Editing a nanobody against a Leptospira HNH endonuclease domain

Our target is an HNH endonuclease 5 domain-containing protein from Leptospira, or possibly one domain of it: MKEENDYKPKAHEIYELFNKQDYRCFVTGNKFTKKNVDIGHIIPMSKGGKHEFENLCLFDKAFTGLKRYYTVDEIKEILKEVFTHEQK

Our starting binder is this nanobody: EVQLQASGGGFVQPGGSLRLSCAASGADFDFLLMGWFRQAPGKEREFVSAILVVSDDEHYYADSVKGRFTISRDNSKNTVYLQMNSLRAEDTATYYCAWLGPDGRGRPKKYWGQGTQVTVSS

A model of the two together, with the target as the first chain:
Amino acid sequence: MKEENDYKPKAHEIYELFNKQDYRCFVTGNKFTKKNVDIGHIIPMSKGGKHEFENLCLFDKAFTGLKRYYTVDEIKEILKEVFTHEQK
Amino acid sequence: EVQLQASGGGFVQPGGSLRLSCAASGADFDFLLMGWFRQAPGKEREFVSAILVVSDDEHYYADSVKGRFTISRDNSKNTVYLQMNSLRAEDTATYYCAWLGPDGRGRPKKYWGQGTQVTVSS
Repeated sequence: MKEENDYKPKAHEIYELFNKQDYRCFVTGNKFTKKNVDIGHIIPMSKGGKHEFENLCLFDKAFTGLKRYYTVDEIKEILKEVFTHEQK
Repeated sequence: EVQLQASGGGFVQPGGSLRLSCAASGADFDFLLMGWFRQAPGKEREFVSAILVVSDDEHYYADSVKGRFTISRDNSKNTVYLQMNSLRAEDTATYYCAWLGPDGRGRPKKYWGQGTQVTVSS
């Protein structure tokens, strides 16, 4: 029986994620300049991602709602569509 | 709260140039896209240009302005520019800056500035 449903990242794992990402947002690649960091899944669980350390990433809280359901590439496309859309 | 201030509009002859600026203040978050829209009298507001703010910024242009307009931003991340060259009468419009960032629930929201008038006299 797999125990990863109870997994909670520890402080040293969060520190390790920051180092892995060179202190950059997983979505934008920009260095974190403010303390607006959130944690989530590289591949969302709704898309088959597992809740485990290897599937965790750190990103700007601006993306919290989107990163719950979408990959980085999907988020970028959604943002471009949201920005350019004008209701007719 | 978040405030966007656009400036740099004016009167110019066809073939001339203008540079628009838009500065943001009052945000406690980083913006995701920065860009420009325009609205001519009697027409719907239309997209002009945008930057997707990533580690290697991506730039987008409406077909009507490609090759004539250039969007850029400063390193402070608080100001976006639109360099408008080879201006034509059909570029006459009120130009609005817009920035995309989170709302209070982490969802994308478009923030608008006041318009700046560009008039290309024929």

Residues are numbered sequentially along each chain, without an antibody scheme. The site includes a helical stretch of the target, where L79 and F83 lie among K76, K80 and T84. It also takes in A62 and F63, the loop from T28 to N30, and H85 and E86 near the chain's end. The nanobody meets it with all three CDRs and some framework residues.

Nothing here is measured in a lab: every structure and every outcome is a computed prediction. Each mutant is built on the best design so far, the incumbent, and compared with it.

1. F31L ranks about level with the incumbent, so we keep the starting design. The binder's F31, in CDR1, has no consistent contact with the target at this stage. The leucine mutant cannot be placed reliably, which leaves little to interpret.

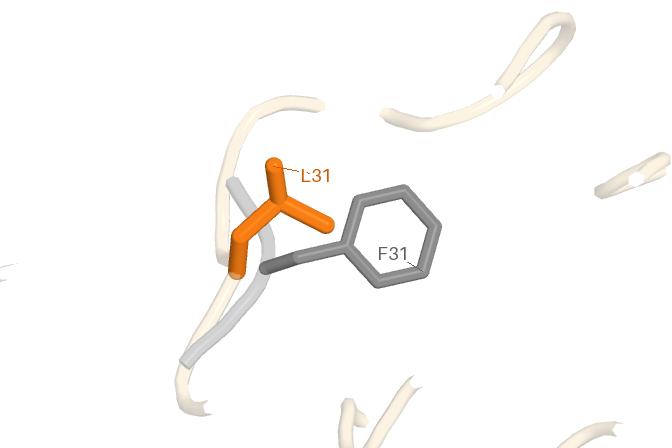
F31L laid onto the earlier pose, with no target residue near enough to draw; close-ups show old side chains in gray, new ones in orange and target residues in blue. The close-ups each come from a single predicted structure, whose polar contacts are dashed; only those that persist from model to model count as bonds in the text.

2. D28F+L100I+P102Q is predicted to bind worse. In CDR1, D28 only grazes the target's K34 and N36, while in CDR3, L100 rests against target L79 and F83, and P102 against A62. The mutant's placement is uncertain. Disturbing those two nonpolar contacts could be costly, but we cannot separate the three edits.

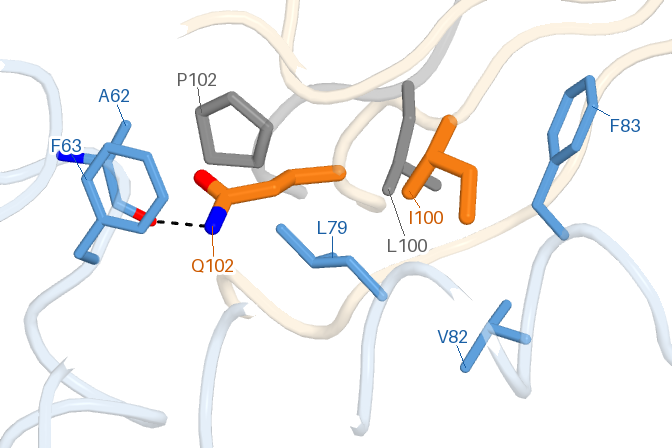
L100I+P102Q with target A62, F63, L79, V82 and F83.

3. E58I ranks lower. This CDR2 glutamate has no regular partner on the target in the starting design, and the mutant yields no dependable model of the complex. The contacts don't explain the loss.

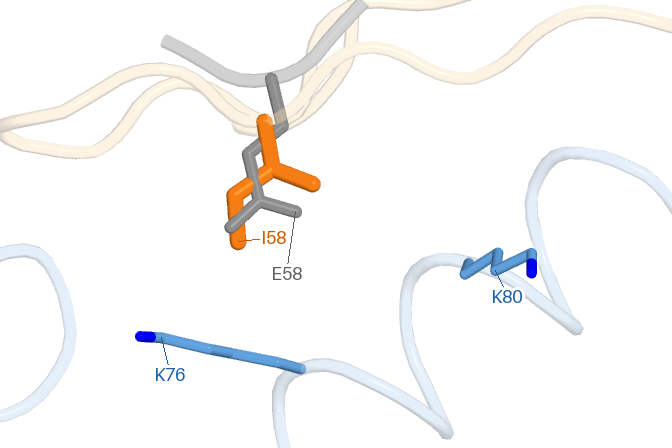
E58I with target K76 and K80.

4. With A27L+G35S+S55R, predicted binding is weaker. In CDR1, A27 makes no lasting contact and G35 just brushes the target's F83. S55, in CDR2, sits against target G29 and uses its backbone to hydrogen-bond with T28 and N30. The mutant has no clear binding position. Arginine might crowd that close approach, though either other edit could contribute.

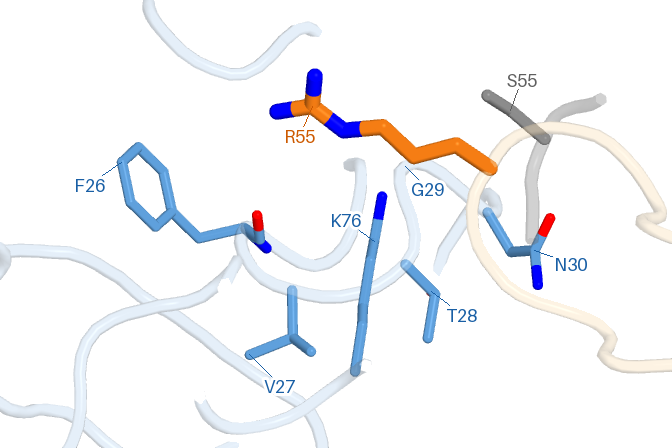
S55R laid onto the earlier pose, with the target's F26 through N30 and K76.

5. K110W is predicted to bind worse. This CDR3 lysine lies along the target's F83 and hydrogen-bonds to the backbone of F83 and H85. With tryptophan, the model finds no convincing arrangement. A rigid ring probably cannot replace a flexible chain whose charged tip reaches backbone oxygens.

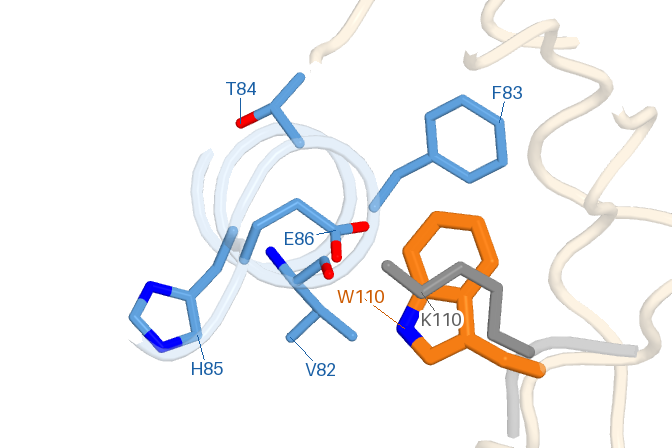
K110W laid onto the earlier pose, with the target's V82 through E86.

6. V54Q ranks below the incumbent. The CDR2 valine nestles against the target's T28, and the glutamine mutant's position is unresolved. A longer, more flexible side chain may fit poorly so close to this loop.

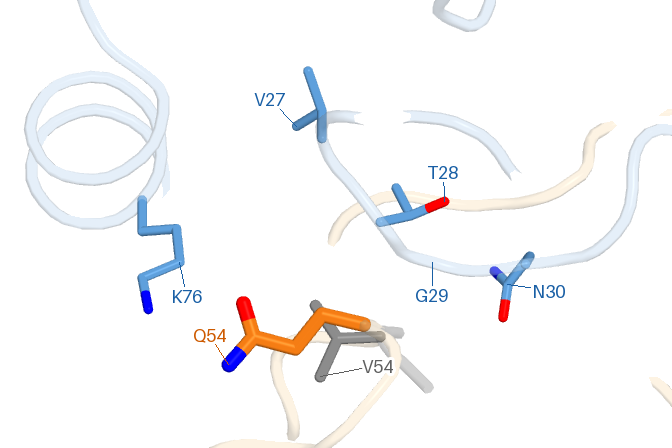
V54Q with the target's V27 through N30 and K76.

7. L32T+L33M+D56P is predicted to bind better and becomes the incumbent. In CDR1, L32 touches the target's F63 and L79, whereas T32 keeps only F63. M33 retains the leucine's contacts with target L79 and F83 and adds K80, plausibly because methionine is longer and more pliable. Position 56, in CDR2, has no persistent contact either way, although proline could stiffen the loop. The gain belongs to the set as a whole.

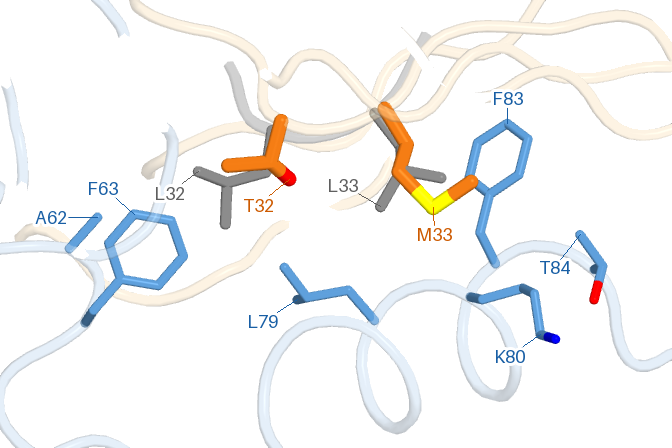
L32T+L33M with target A62, F63, L79, K80, F83 and T84.

8. E58Y ranks far lower. In the new incumbent, the binder's E58 lightly touches the target's K76, and the tyrosine mutant cannot be positioned with confidence. So faint a contact hardly explains so large a drop, but both tyrosine and isoleucine remove a negative charge near a lysine.

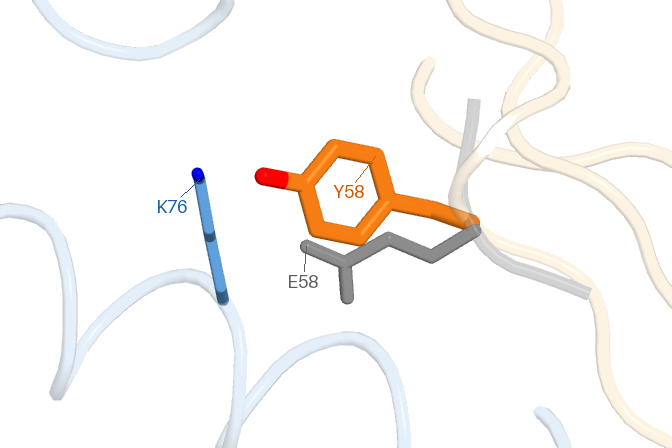
E58Y laid onto the earlier pose, with target K76.

9. M33K makes predicted binding much weaker. The binder's methionine lies against target L79, K80 and F83, and with lysine no reliable complex emerges. The two side chains are similar in length, so charge is the likely problem: a positive group would sit among nonpolar residues and beside another lysine.

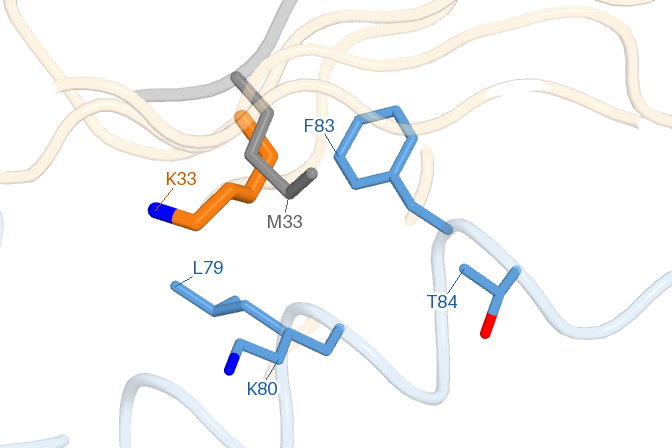
M33K with target L79, K80, F83 and T84.

10. G35L+L52E+G106S is predicted to bind far worse. The glycines, in CDR1 and CDR3, only skim the target's F83 and A62 respectively, while L52 in CDR2 leans on target K76. The mutant's placement is unclear. Glutamate near a lysine sounds attractive, but any benefit is hidden in a combination that also loses a leucine and adds side chains at two glycines.

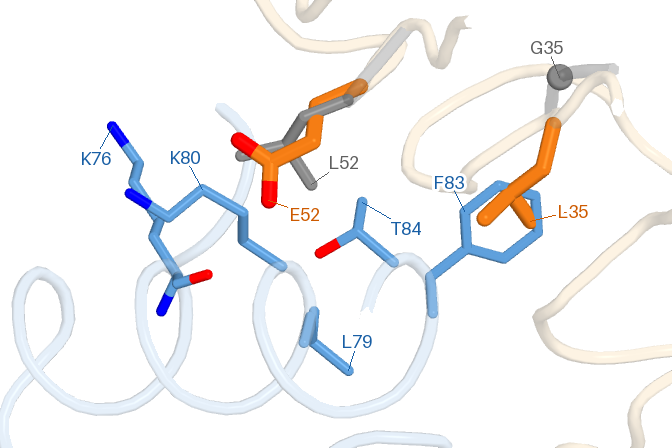
G35L+L52E laid onto the earlier pose, with target K76, L79, K80, F83 and T84.

11. G35M ranks far below the incumbent. Here the glycine bordering the target's F83 changes alone, and the model no longer settles on a complex. Glycine probably leaves room for that ring, which would also fit the losses in the combinations carrying serine or leucine here.

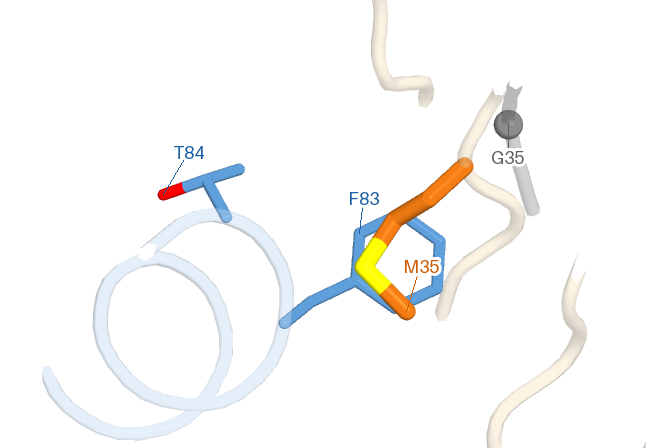
G35M laid onto the earlier pose, with target F83 and T84.

12. V54T ranks higher and takes over as the incumbent. Threonine keeps the valine's contact with the target's T28. Elsewhere, the binder's E58 now rests against target K76, while M33 loses touch with target L79. Threonine has valine's branched shape with a hydroxyl in place of one methyl, which may suit this polar loop. Given the glutamine result, compactness seems to matter more than polarity alone.

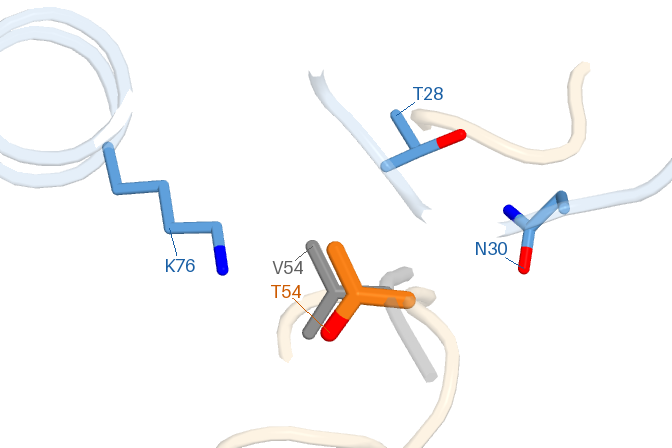
V54T with target T28, N30 and K76.

13. K110S is predicted to bind much worse. The binder's lysine still lies along target F83 and bonds to the backbone of F83 and H85, and the serine mutant has no trustworthy placement. Serine is presumably too short. With a large and a small replacement both losing, lysine's pairing of reach and charge looks important.

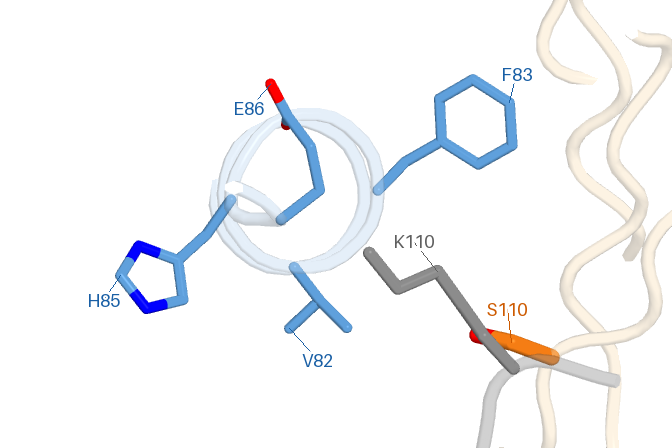
K110S with target V82, F83, H85 and E86.

14. For E58W, predicted binding is far weaker. In this incumbent, the binder's E58 both lies against the target's K76 and forms a salt bridge with it. The tryptophan mutant's position is in doubt. All three uncharged replacements have lost, which suggests the acid matters, even though the earlier designs show no such bridge.

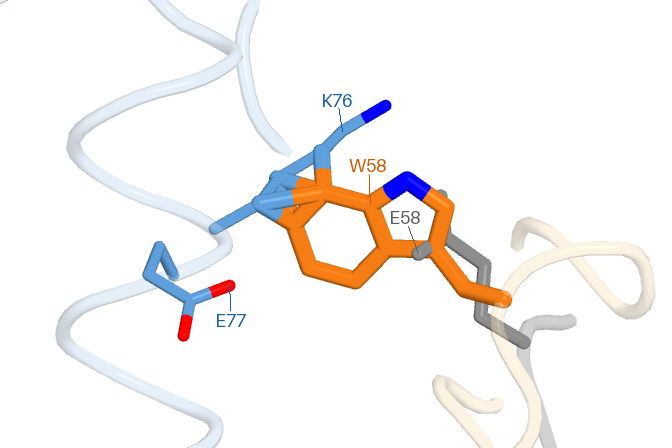
E58W with target K76 and E77.

15. L52I ranks lower. The binder's leucine sits firmly against the target's K76, whereas isoleucine only just reaches it. The two are isomers, so this looks like a matter of shape: branching nearer the backbone seems to pull bulk away from the lysine.

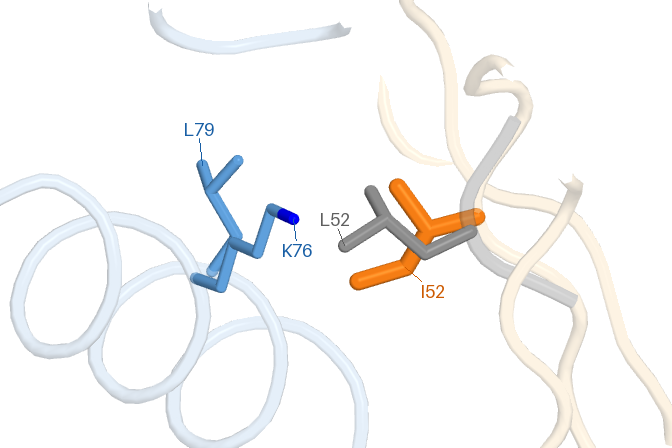
L52I with target K76 and L79.

16. L52T+T54K+E58I is predicted to bind far worse. These CDR2 edits replace both residues that hold the target's K76, along with the threonine against target T28, and no credible complex results. A shorter residue at 52, a longer one at 54 and a lost charge at 58 each echo earlier losses, but their shares are unknown.

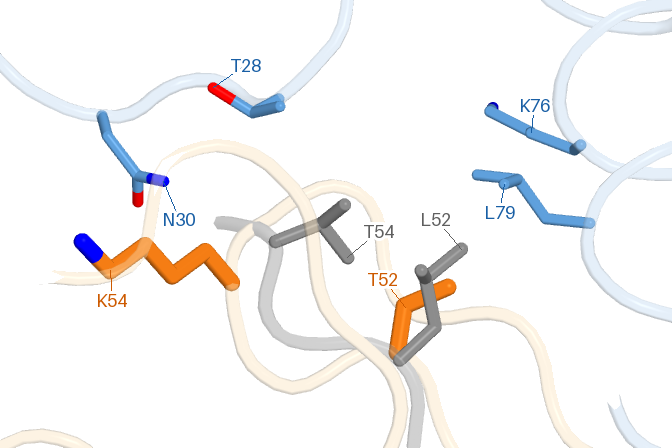
L52T+T54K with target T28, N30, K76 and L79.

17. G35M+L52I+S55Q ranks much lower. The binder's G35 borders target F83, L52 meets target K76, and S55 now hydrogen-bonds with the target's T28, G29 and N30. The mutant cannot be placed with any certainty. Because G35M and L52I each lose alone, we learn little about glutamine at 55.

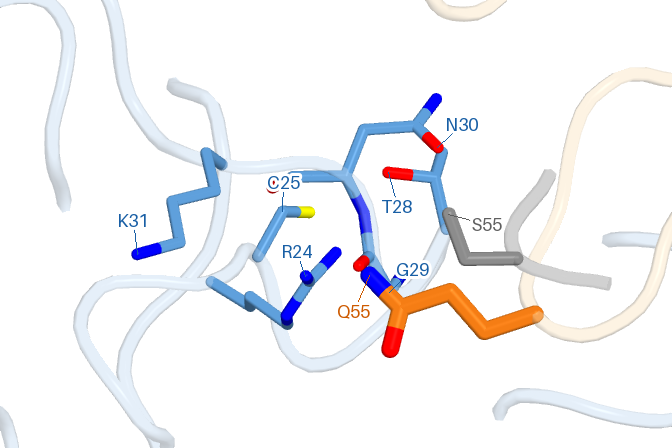
S55Q laid onto the earlier pose, with target R24, C25 and T28 through K31.

18. P108F strengthens predicted binding and becomes the incumbent. In the preceding design, this CDR3 proline makes only glancing contact with the target's V82. Phenylalanine reaches target A62, F63, L66 and L79, and the binder's P102 regains contact with A62. The ring appears to cover a hydrophobic patch that proline is too small to fill.

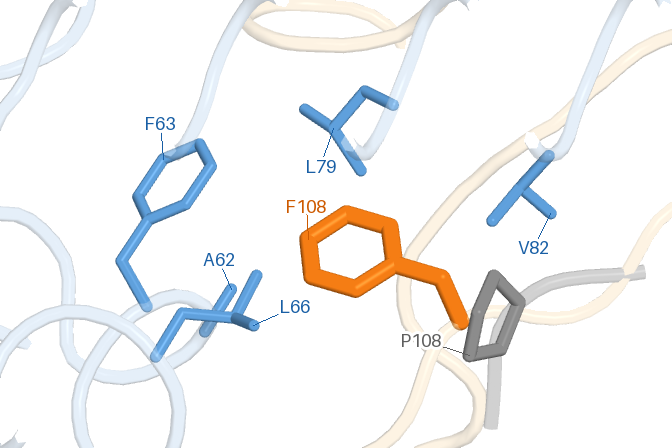
P108F with target A62, F63, L66, L79 and V82.

The best design overall carries L32T+L33M+V54T+D56P+P108F. It ranks far above the start, and its predicted interface is moderately confident: EVQLQASGGGFVQPGGSLRLSCAASGADFDFTMMGWFRQAPGKEREFVSAILVTSPDEHYYADSVKGRFTISRDNSKNTVYLQMNSLRAEDTATYYCAWLGPDGRGRFKKYWGQGTQVTVSS

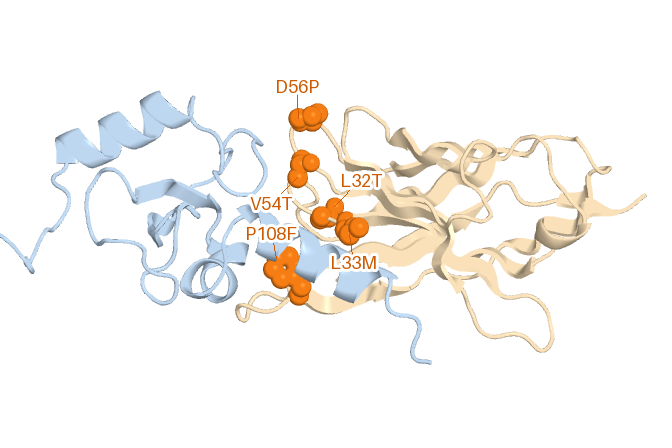
The whole final complex, with the target in pale blue, the binder in pale orange and side chains that differ from the start as orange spheres.

So what does this target want? The predictions favor a nonpolar surround for its F83, supplied by the binder's M33, F37, F47, A50, A98 and L100, with glycine at 35 apparently leaving room. They also favor an aromatic ring at binder position 108, over the target's A62, F63, L66 and L79. The binder's F31, initially without a steady partner, ends up against that patch too.

At the edges, the predictions favor specific partners. The target's K76 pairs with leucine at binder position 52 and glutamate at 58. Its T28 to N30 loop suits a compact threonine at 54, with hydrogen bonds from S55, which is never edited alone. The backbone of its F83 and H85 calls for lysine at 110.

The predictions disfavor a positive charge at binder position 33, bulk at 35, branching near the backbone at 52, long side chains at 54, hydrophobic or aromatic replacements at 58, and losing the lysine at 110.